Researcher: The target is a RelE/ParE family toxin from a type II toxin-antitoxin system of Roseburia inulinivorans, possibly just one domain of it. The site spans helices, a strand and a loop, and the binder is a nanobody.

The target sequence is MFKIIFYEDKNGKCELQRYLIELKRKADNGNKNARINLNKIVAYIDMLEEMGTRIGEPITKHLYGEIWELRPQGNRILYAYYENDTFILLHHFKKKTRKTPKRELEKAVNNLQDYRERMEK

The starting nanobody is QVQLVESGGGLVQAEGSLRLSCLVSGDGLNSLYIGWYRQAPGKQREFVARIYINGSIKYADSVRGRFTISKDNSKKTLYLQMGSLQPEDTAVYYCRLLLPRSYWGQGTQVTVSS

Computed backbone of the complex, before any changes:
Amino acid sequence: MFKIIFYEDKNGKCELQRYLIELKRKADNGNKNARINLNKIVAYIDMLEEMGTRIGEPITKHLYGEIWELRPQGNRILYAYYENDTFILLHHFKKKTRKTPKRELEKAVNNLQDYRERMEK
Amino acid sequence: QVQLVESGGGLVQAEGSLRLSCLVSGDGLNSLYIGWYRQAPGKQREFVARIYINGSIKYADSVRGRFTISKDNSKKTLYLQMGSLQPEDTAVYYCRLLLPRSYWGQGTQVTVSS
């Protein structure tokens, strides 16, 4: 239904991809917590691809401006809608507080702006 | 950098079987998911089957029970075993992965005659 893009920085690095690969390595070596996190992240991204923001809470939540949040277990993935039925996954962090810290939100906003500037030139 | 090469398509009679292969270069088998899509003449490309990074598998309703997706990491190959083929399965079949952007193969034609 929708397309999913992972944000890459100007050096071509994707923090979310690196995290998922590390989770898989740990899960394959018997780490139960890594397995749980990996499964939830995959399921929630799949739901976003199929349903977009119609999934609703508690799976996803609008935060501020263009920024939304996927909430797989103790993980948070900040994302935005980007034209033509596309979501861009901008930033990942682990939940430490009930509210999303301002610095994490600012990072997602900056990544979205960086993506737009590089794609619209 | 990432390349996907499909093979194994062809002409087959209804109720027949085919096995598609997709050779994946680099770290493509560690993508978020890798799978198969298809496009029939005059129709939009549609999902067929995929394997996620955590090993879970998803099938389109139209192929569940008839098609089996698998991968062999040592051969860097994704497979689609297609059984009980019907004329409605006629399409170009594409291999796809998401890592971190979407990559597509060139496609392989499957034609099922009645």

Modeller: Nothing here is measured binding; structures and outcomes alike are computed predictions. Numbering runs sequentially along each chain, not by an antibody scheme. Each step makes a substitution in the incumbent, the best nanobody so far.

Researcher: N54 in CDR2 lies against the target's helical L38 and V42 and hydrogen-bonds to its N39. What does N54G do?

Modeller: It is expected to hurt. Glycine only grazes target L38, and giving up both the amide's hydrogen bond and its packing probably explains the cost.

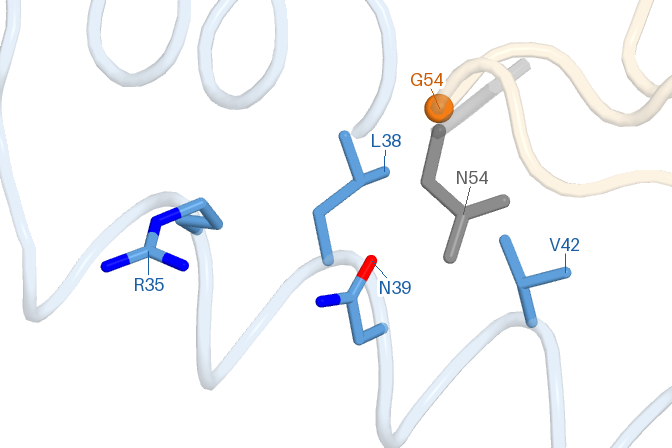
N54G beside target L38, N39 and V42, with the old side chain gray, the new one orange and target residues blue. Only one of the repeated predictions is pictured each time, with dashes for its possible hydrogen bonds; only those that persist from model to model count as bonds in the text.

Researcher: L99 in CDR3 rests on target Q17. What about L99Y?

Modeller: Predicted binding is about the same. Tyrosine also rests on Q17, and the binder's P100 gains a backbone hydrogen bond with target F6. The ring apparently adds little, and the incumbent stays.

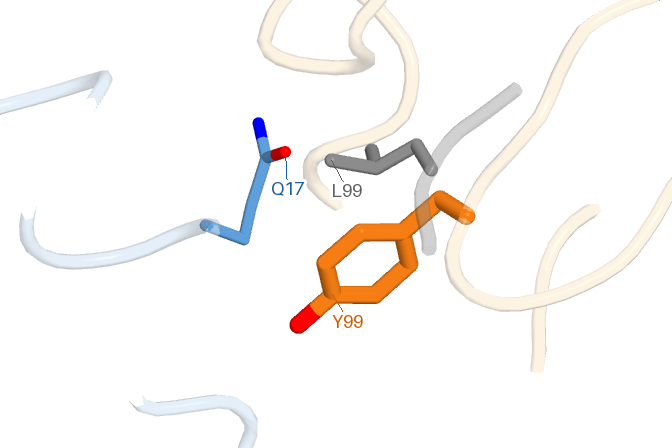
L99Y beside target Q17.

Researcher: And N54L, replacing the amide that meets target L38, N39 and V42?

Modeller: A large predicted loss. No reliable binding arrangement emerges, so there are no contacts to read. Leucine is similar in size but cannot hydrogen-bond through its side chain, which may matter.

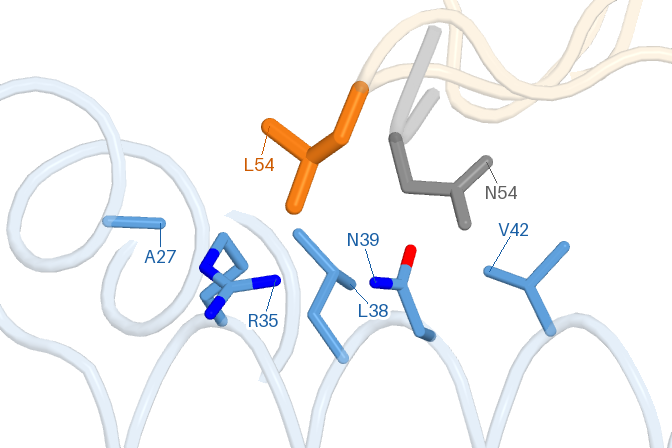
N54L beside target L38, N39 and V42.

Researcher: I53 in CDR2 touches target L20 and K24. How does I53V fare?

Modeller: Predicted binding is much weaker, and the nanobody cannot be placed with confidence. Valine may be too short to reach that helix, though no contacts confirm this.

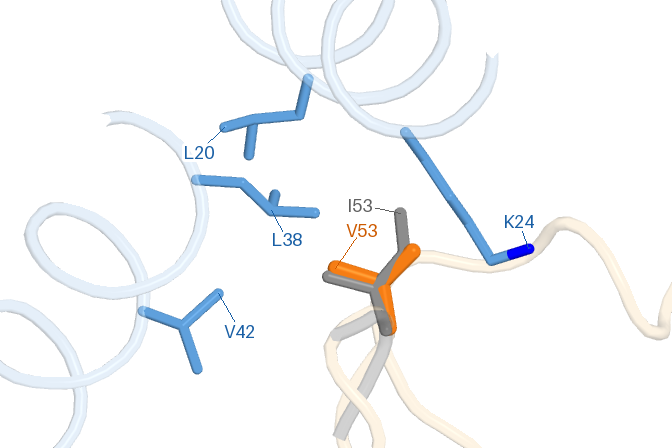
I53V beside target L20 and K24.

Researcher: Y33 in CDR1 hydrogen-bonds to target E49. What happens with Y33V?

Modeller: The predicted effect is negative. Valine makes no lasting contact, although the binder's F47 now touches target M1. It probably lacks the reach and polar tip to engage E49.

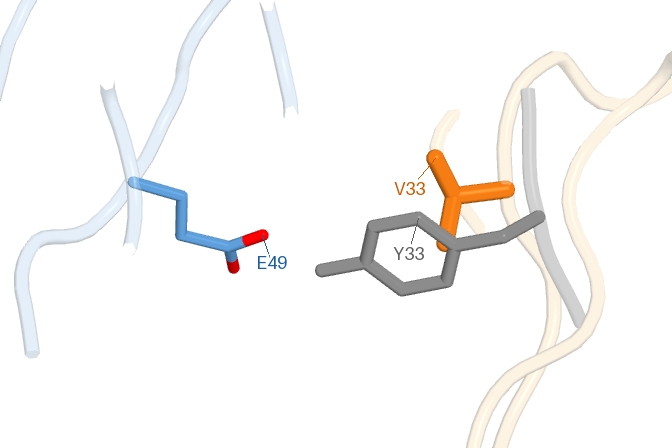
Y33V beside target E49.

Researcher: What if N54H replaces the asparagine lying on target L38 and V42 and bonded to N39?

Modeller: That is expected to hurt. Histidine touches the same residues without the hydrogen bond, and the binder's I53 leaves target L20. The ring may fit less precisely than the amide.

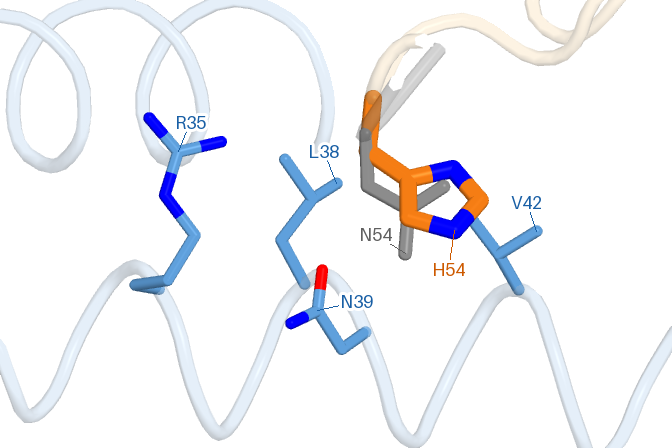
N54H beside target L38, N39 and V42.

Researcher: And N54S, at that same contact with target L38, N39 and V42?

Modeller: The predicted loss is large, with no trustworthy arrangement. A small polar group apparently cannot replace asparagine, though why serine fares worse than glycine is unexplained.

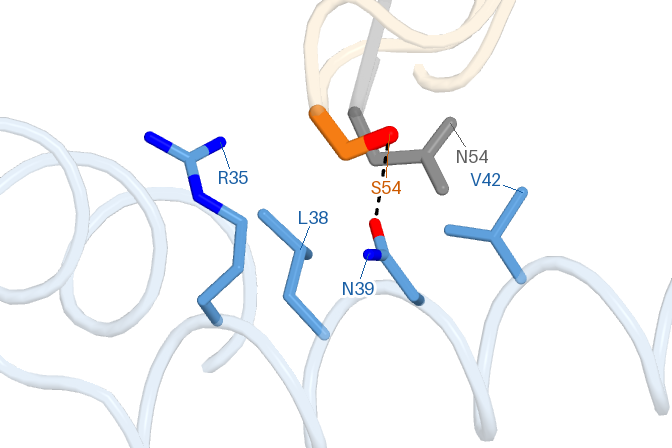
N54S beside target L38, N39 and V42.

Researcher: L99E puts a charge where leucine touches target Q17. What follows?

Modeller: No clear predicted change. Glutamate touches Q17 and target F6, while the binder's P100 loses target F6 and C14. This position seems tolerant, and the starting design remains the incumbent.

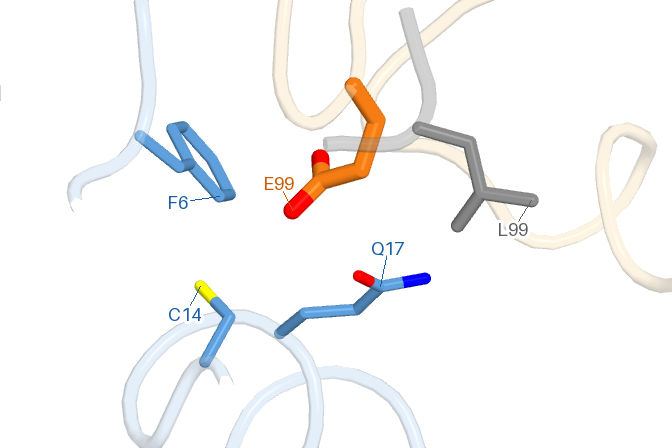
L99E beside target F6, C14 and Q17.

Researcher: L32 in CDR1 sits against target F6 and I45. What does L32F do?

Modeller: It is a predicted gain and becomes the incumbent. Phenylalanine keeps those contacts and reaches target L20 and V42. The ring likely fills this hydrophobic patch between strand and helices better, outweighing the loss of binder Y33's hydrogen bond to target E49.

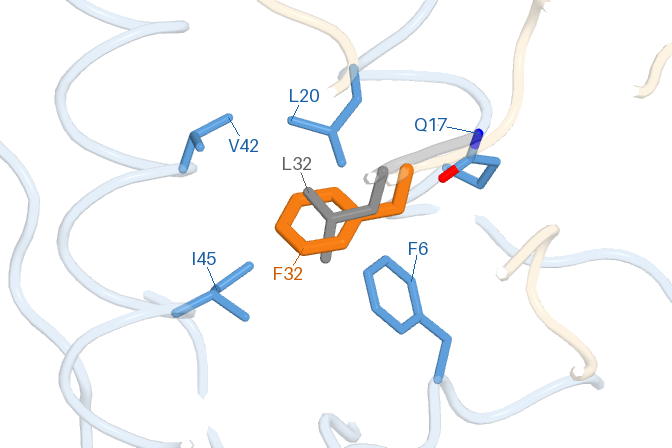
L32F beside target F6, L20, V42 and I45.

Researcher: Y52 in CDR2 covers target V42 and D46 and hydrogen-bonds to D46. What about Y52P?

Modeller: Predicted binding is weaker. Proline keeps only V42. The binder's Y33 and R50 take up D46, while its N30 loses a backbone hydrogen bond to target Q17. The new bonds apparently cannot replace tyrosine's ring and hydroxyl.

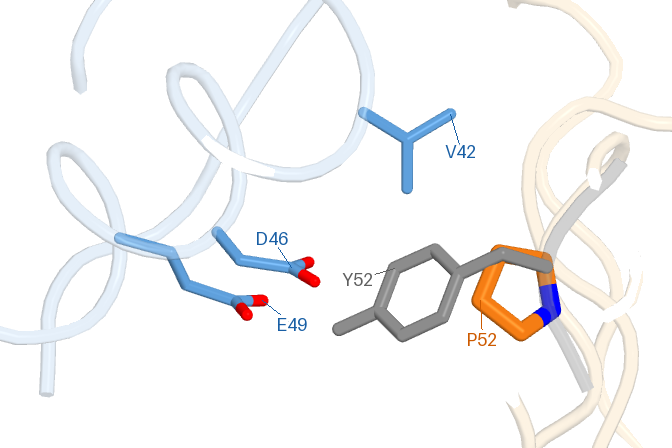
Y52P beside target V42, D46 and E49.

Researcher: P100 in CDR3 touches target F6, E8 and C14. How does P100S fare?

Modeller: The predicted effect is positive, so it joins L32F in the incumbent. Serine touches F6 and E8, makes a backbone-to-backbone hydrogen bond with F6 and hydrogen-bonds to E8. Binder Y33 regains target E49, and R50 adds a salt bridge to target D46. The binder loses R101's bridge to E8, N30's bond to Q17 and I53's contact with I21. Removing proline frees a backbone NH and may let CDR3 settle along the target strand.

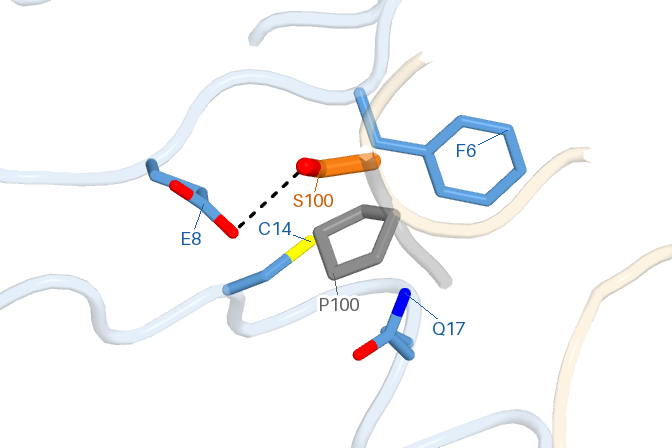
P100S beside target F6, E8 and C14.

Researcher: Y52K swaps the ring on target V42 and D46 for a positive charge. What happens?

Modeller: It is expected to hurt badly. Lysine forms a salt bridge with D46 but leaves V42, the nanobody reorients, and its R50 loses target D46 and E49. Charge seems a poor replacement for the ring's packing.

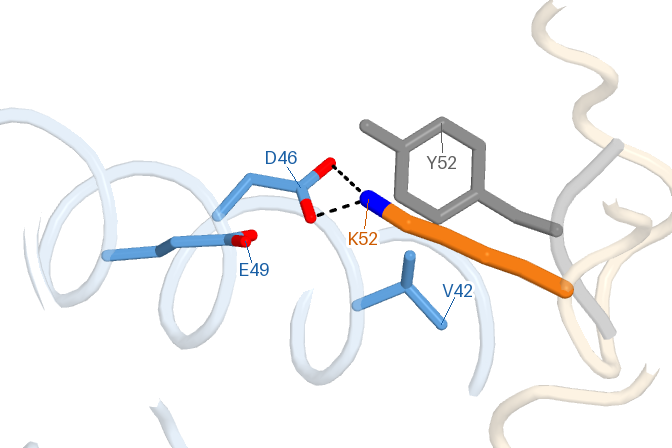
Y52K beside target V42, D46 and E49.

Researcher: L98 in CDR3 now touches target I4 and F6. And L98P?

Modeller: The predicted effect is neutral. Proline keeps F6 and adds a backbone hydrogen bond to it. Binder L99 gains target E8 and C14, but Y33 loses target E49 and R50 loses D46. These may cancel, and the incumbent stands.

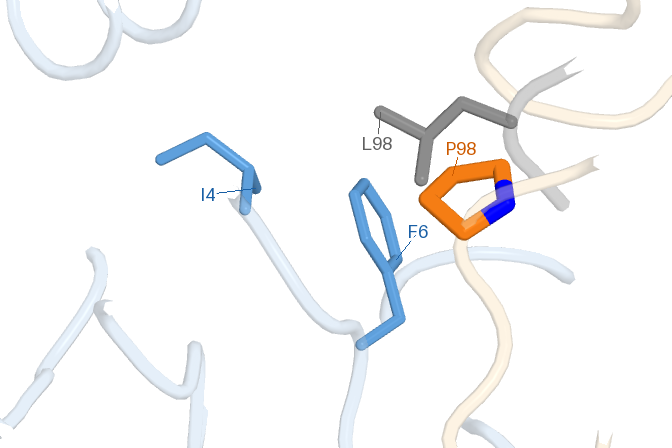
L98P beside target I4 and F6.

Researcher: R50 in CDR2 forms salt bridges with target D46 and E49. What does R50N do?

Modeller: Predicted binding is essentially unchanged, so R50 stays. Asparagine holds no persistent contact, but the binder's R96 bridges to E49, plausibly compensating.

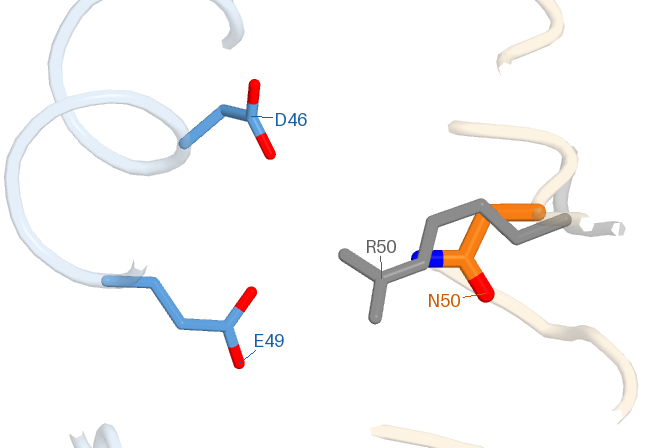
R50N beside target D46 and E49.

Researcher: F32 sits among target F6, L20, V42 and I45. What about F32Y?

Modeller: A predicted loss. Tyrosine keeps those contacts and hydrogen-bonds to V42's backbone, but binder Y33, R50 and L98 lose contacts with target E49, D46 and F6, respectively. Accommodating a hydroxyl in this hydrophobic patch may disturb the surrounding fit.

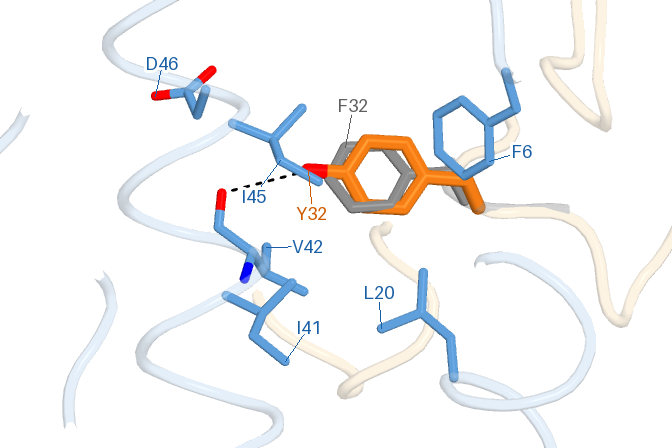
F32Y beside target F6, L20, V42 and I45.

Researcher: S100 hydrogen-bonds to target E8 and to the backbone of target F6. How does S100V compare?

Modeller: About level in predicted binding, so serine stays. Valine keeps the backbone bond and touches F6, E8 and target C14, while binder L98 leaves F6. The hydrogen bond to E8 looks dispensable, suggesting that the earlier gain came mainly from removing proline.

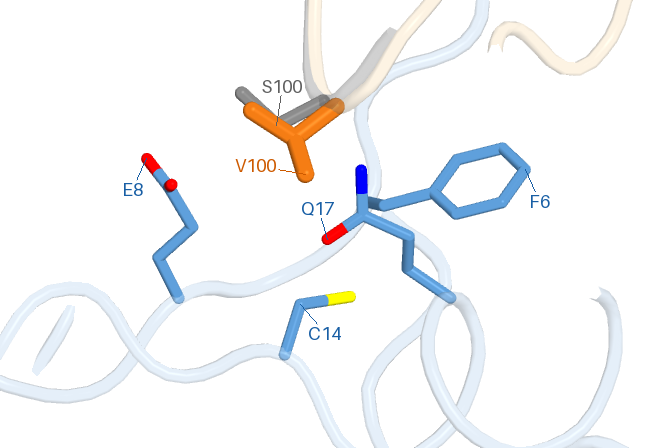
S100V beside target F6, E8 and C14.

Researcher: N54 still meets target L38 and V42 and bonds to N39. What does N54I do?

Modeller: Predicted binding is far weaker. Isoleucine touches L38 and V42 but loses N39, and the nanobody moves, its I53 leaving target L20. No replacement here shows the hydrogen bond to N39, so asparagine's shape and amide probably matter together.

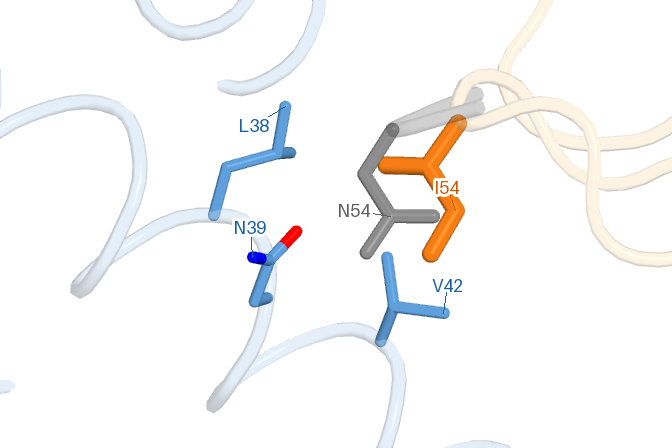
N54I beside target L38, N39 and V42.

Researcher: R101 in CDR3 now only brushes target I4. What about R101H?

Modeller: No appreciable predicted effect, and the incumbent is kept. Histidine makes no stable contact, but arginine probably had little to lose.

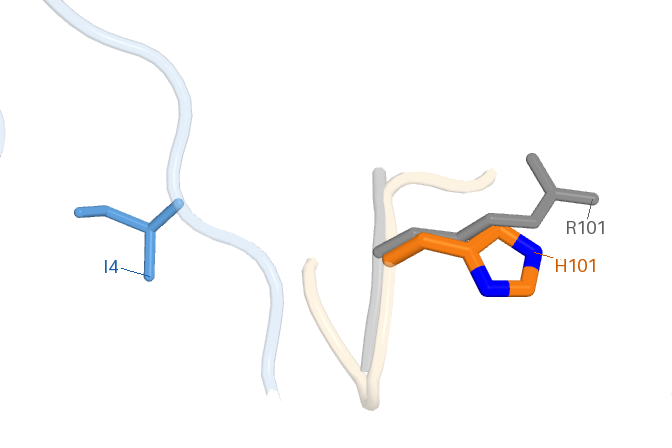
R101H beside target I4.

Researcher: Y33 lies against target E49 and hydrogen-bonds to it. And Y33D?

Modeller: The predicted effect is strongly negative. Aspartate finds no steady partner, the nanobody sits differently, and its F32 leaves target F6 and L20. Like valine, it lacks tyrosine's reach, and repulsion from E49 probably adds to the cost.

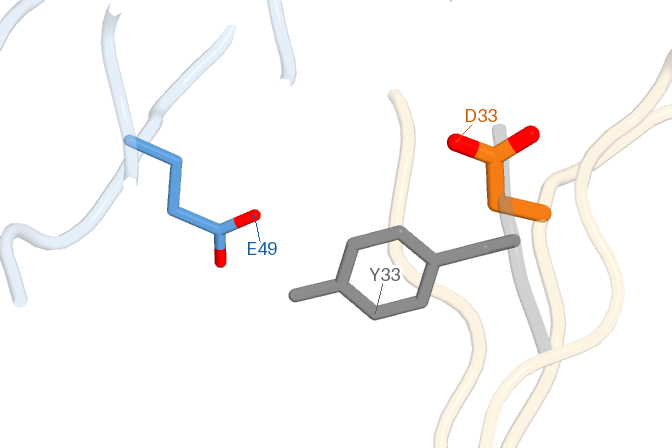
Y33D beside target E49.

Researcher: Which design is best overall?

Modeller: The one carrying L32F and P100S. Its predicted binding is much stronger than the start's, and its interface is modelled with confidence.

Its sequence is QVQLVESGGGLVQAEGSLRLSCLVSGDGLNSFYIGWYRQAPGKQREFVARIYINGSIKYADSVRGRFTISKDNSKKTLYLQMGSLQPEDTAVYYCRLLLSRSYWGQGTQVTVSS

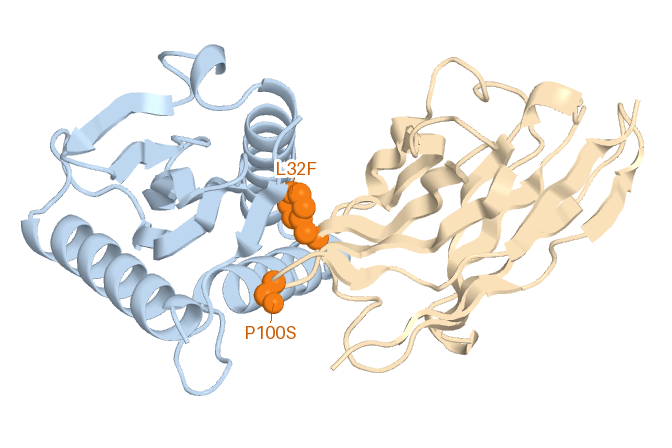
The final complex, with the target pale blue, the binder pale orange and side chains that differ from the start as orange spheres.

Researcher: What does this target want from a binder?

Modeller: The predictions favor phenylalanine at binder position 32, filling the hydrophobic patch of target F6, L20, V42 and I45. Along the helices, they favor isoleucine at 53 against target L20, asparagine at 54 bonding to target N39, and tyrosines at 33 and 52 engaging target E49 and D46. At 100, they favor serine or valine over proline, with the backbone pairing to target F6.

Binder positions 50, 98, 99 and 101 tolerate the substitutions tried. The predictions argue against replacing N54, shortening I53, adding a hydroxyl to F32, or trading either tyrosine for a small or charged residue, especially lysine at 52 or aspartate at 33.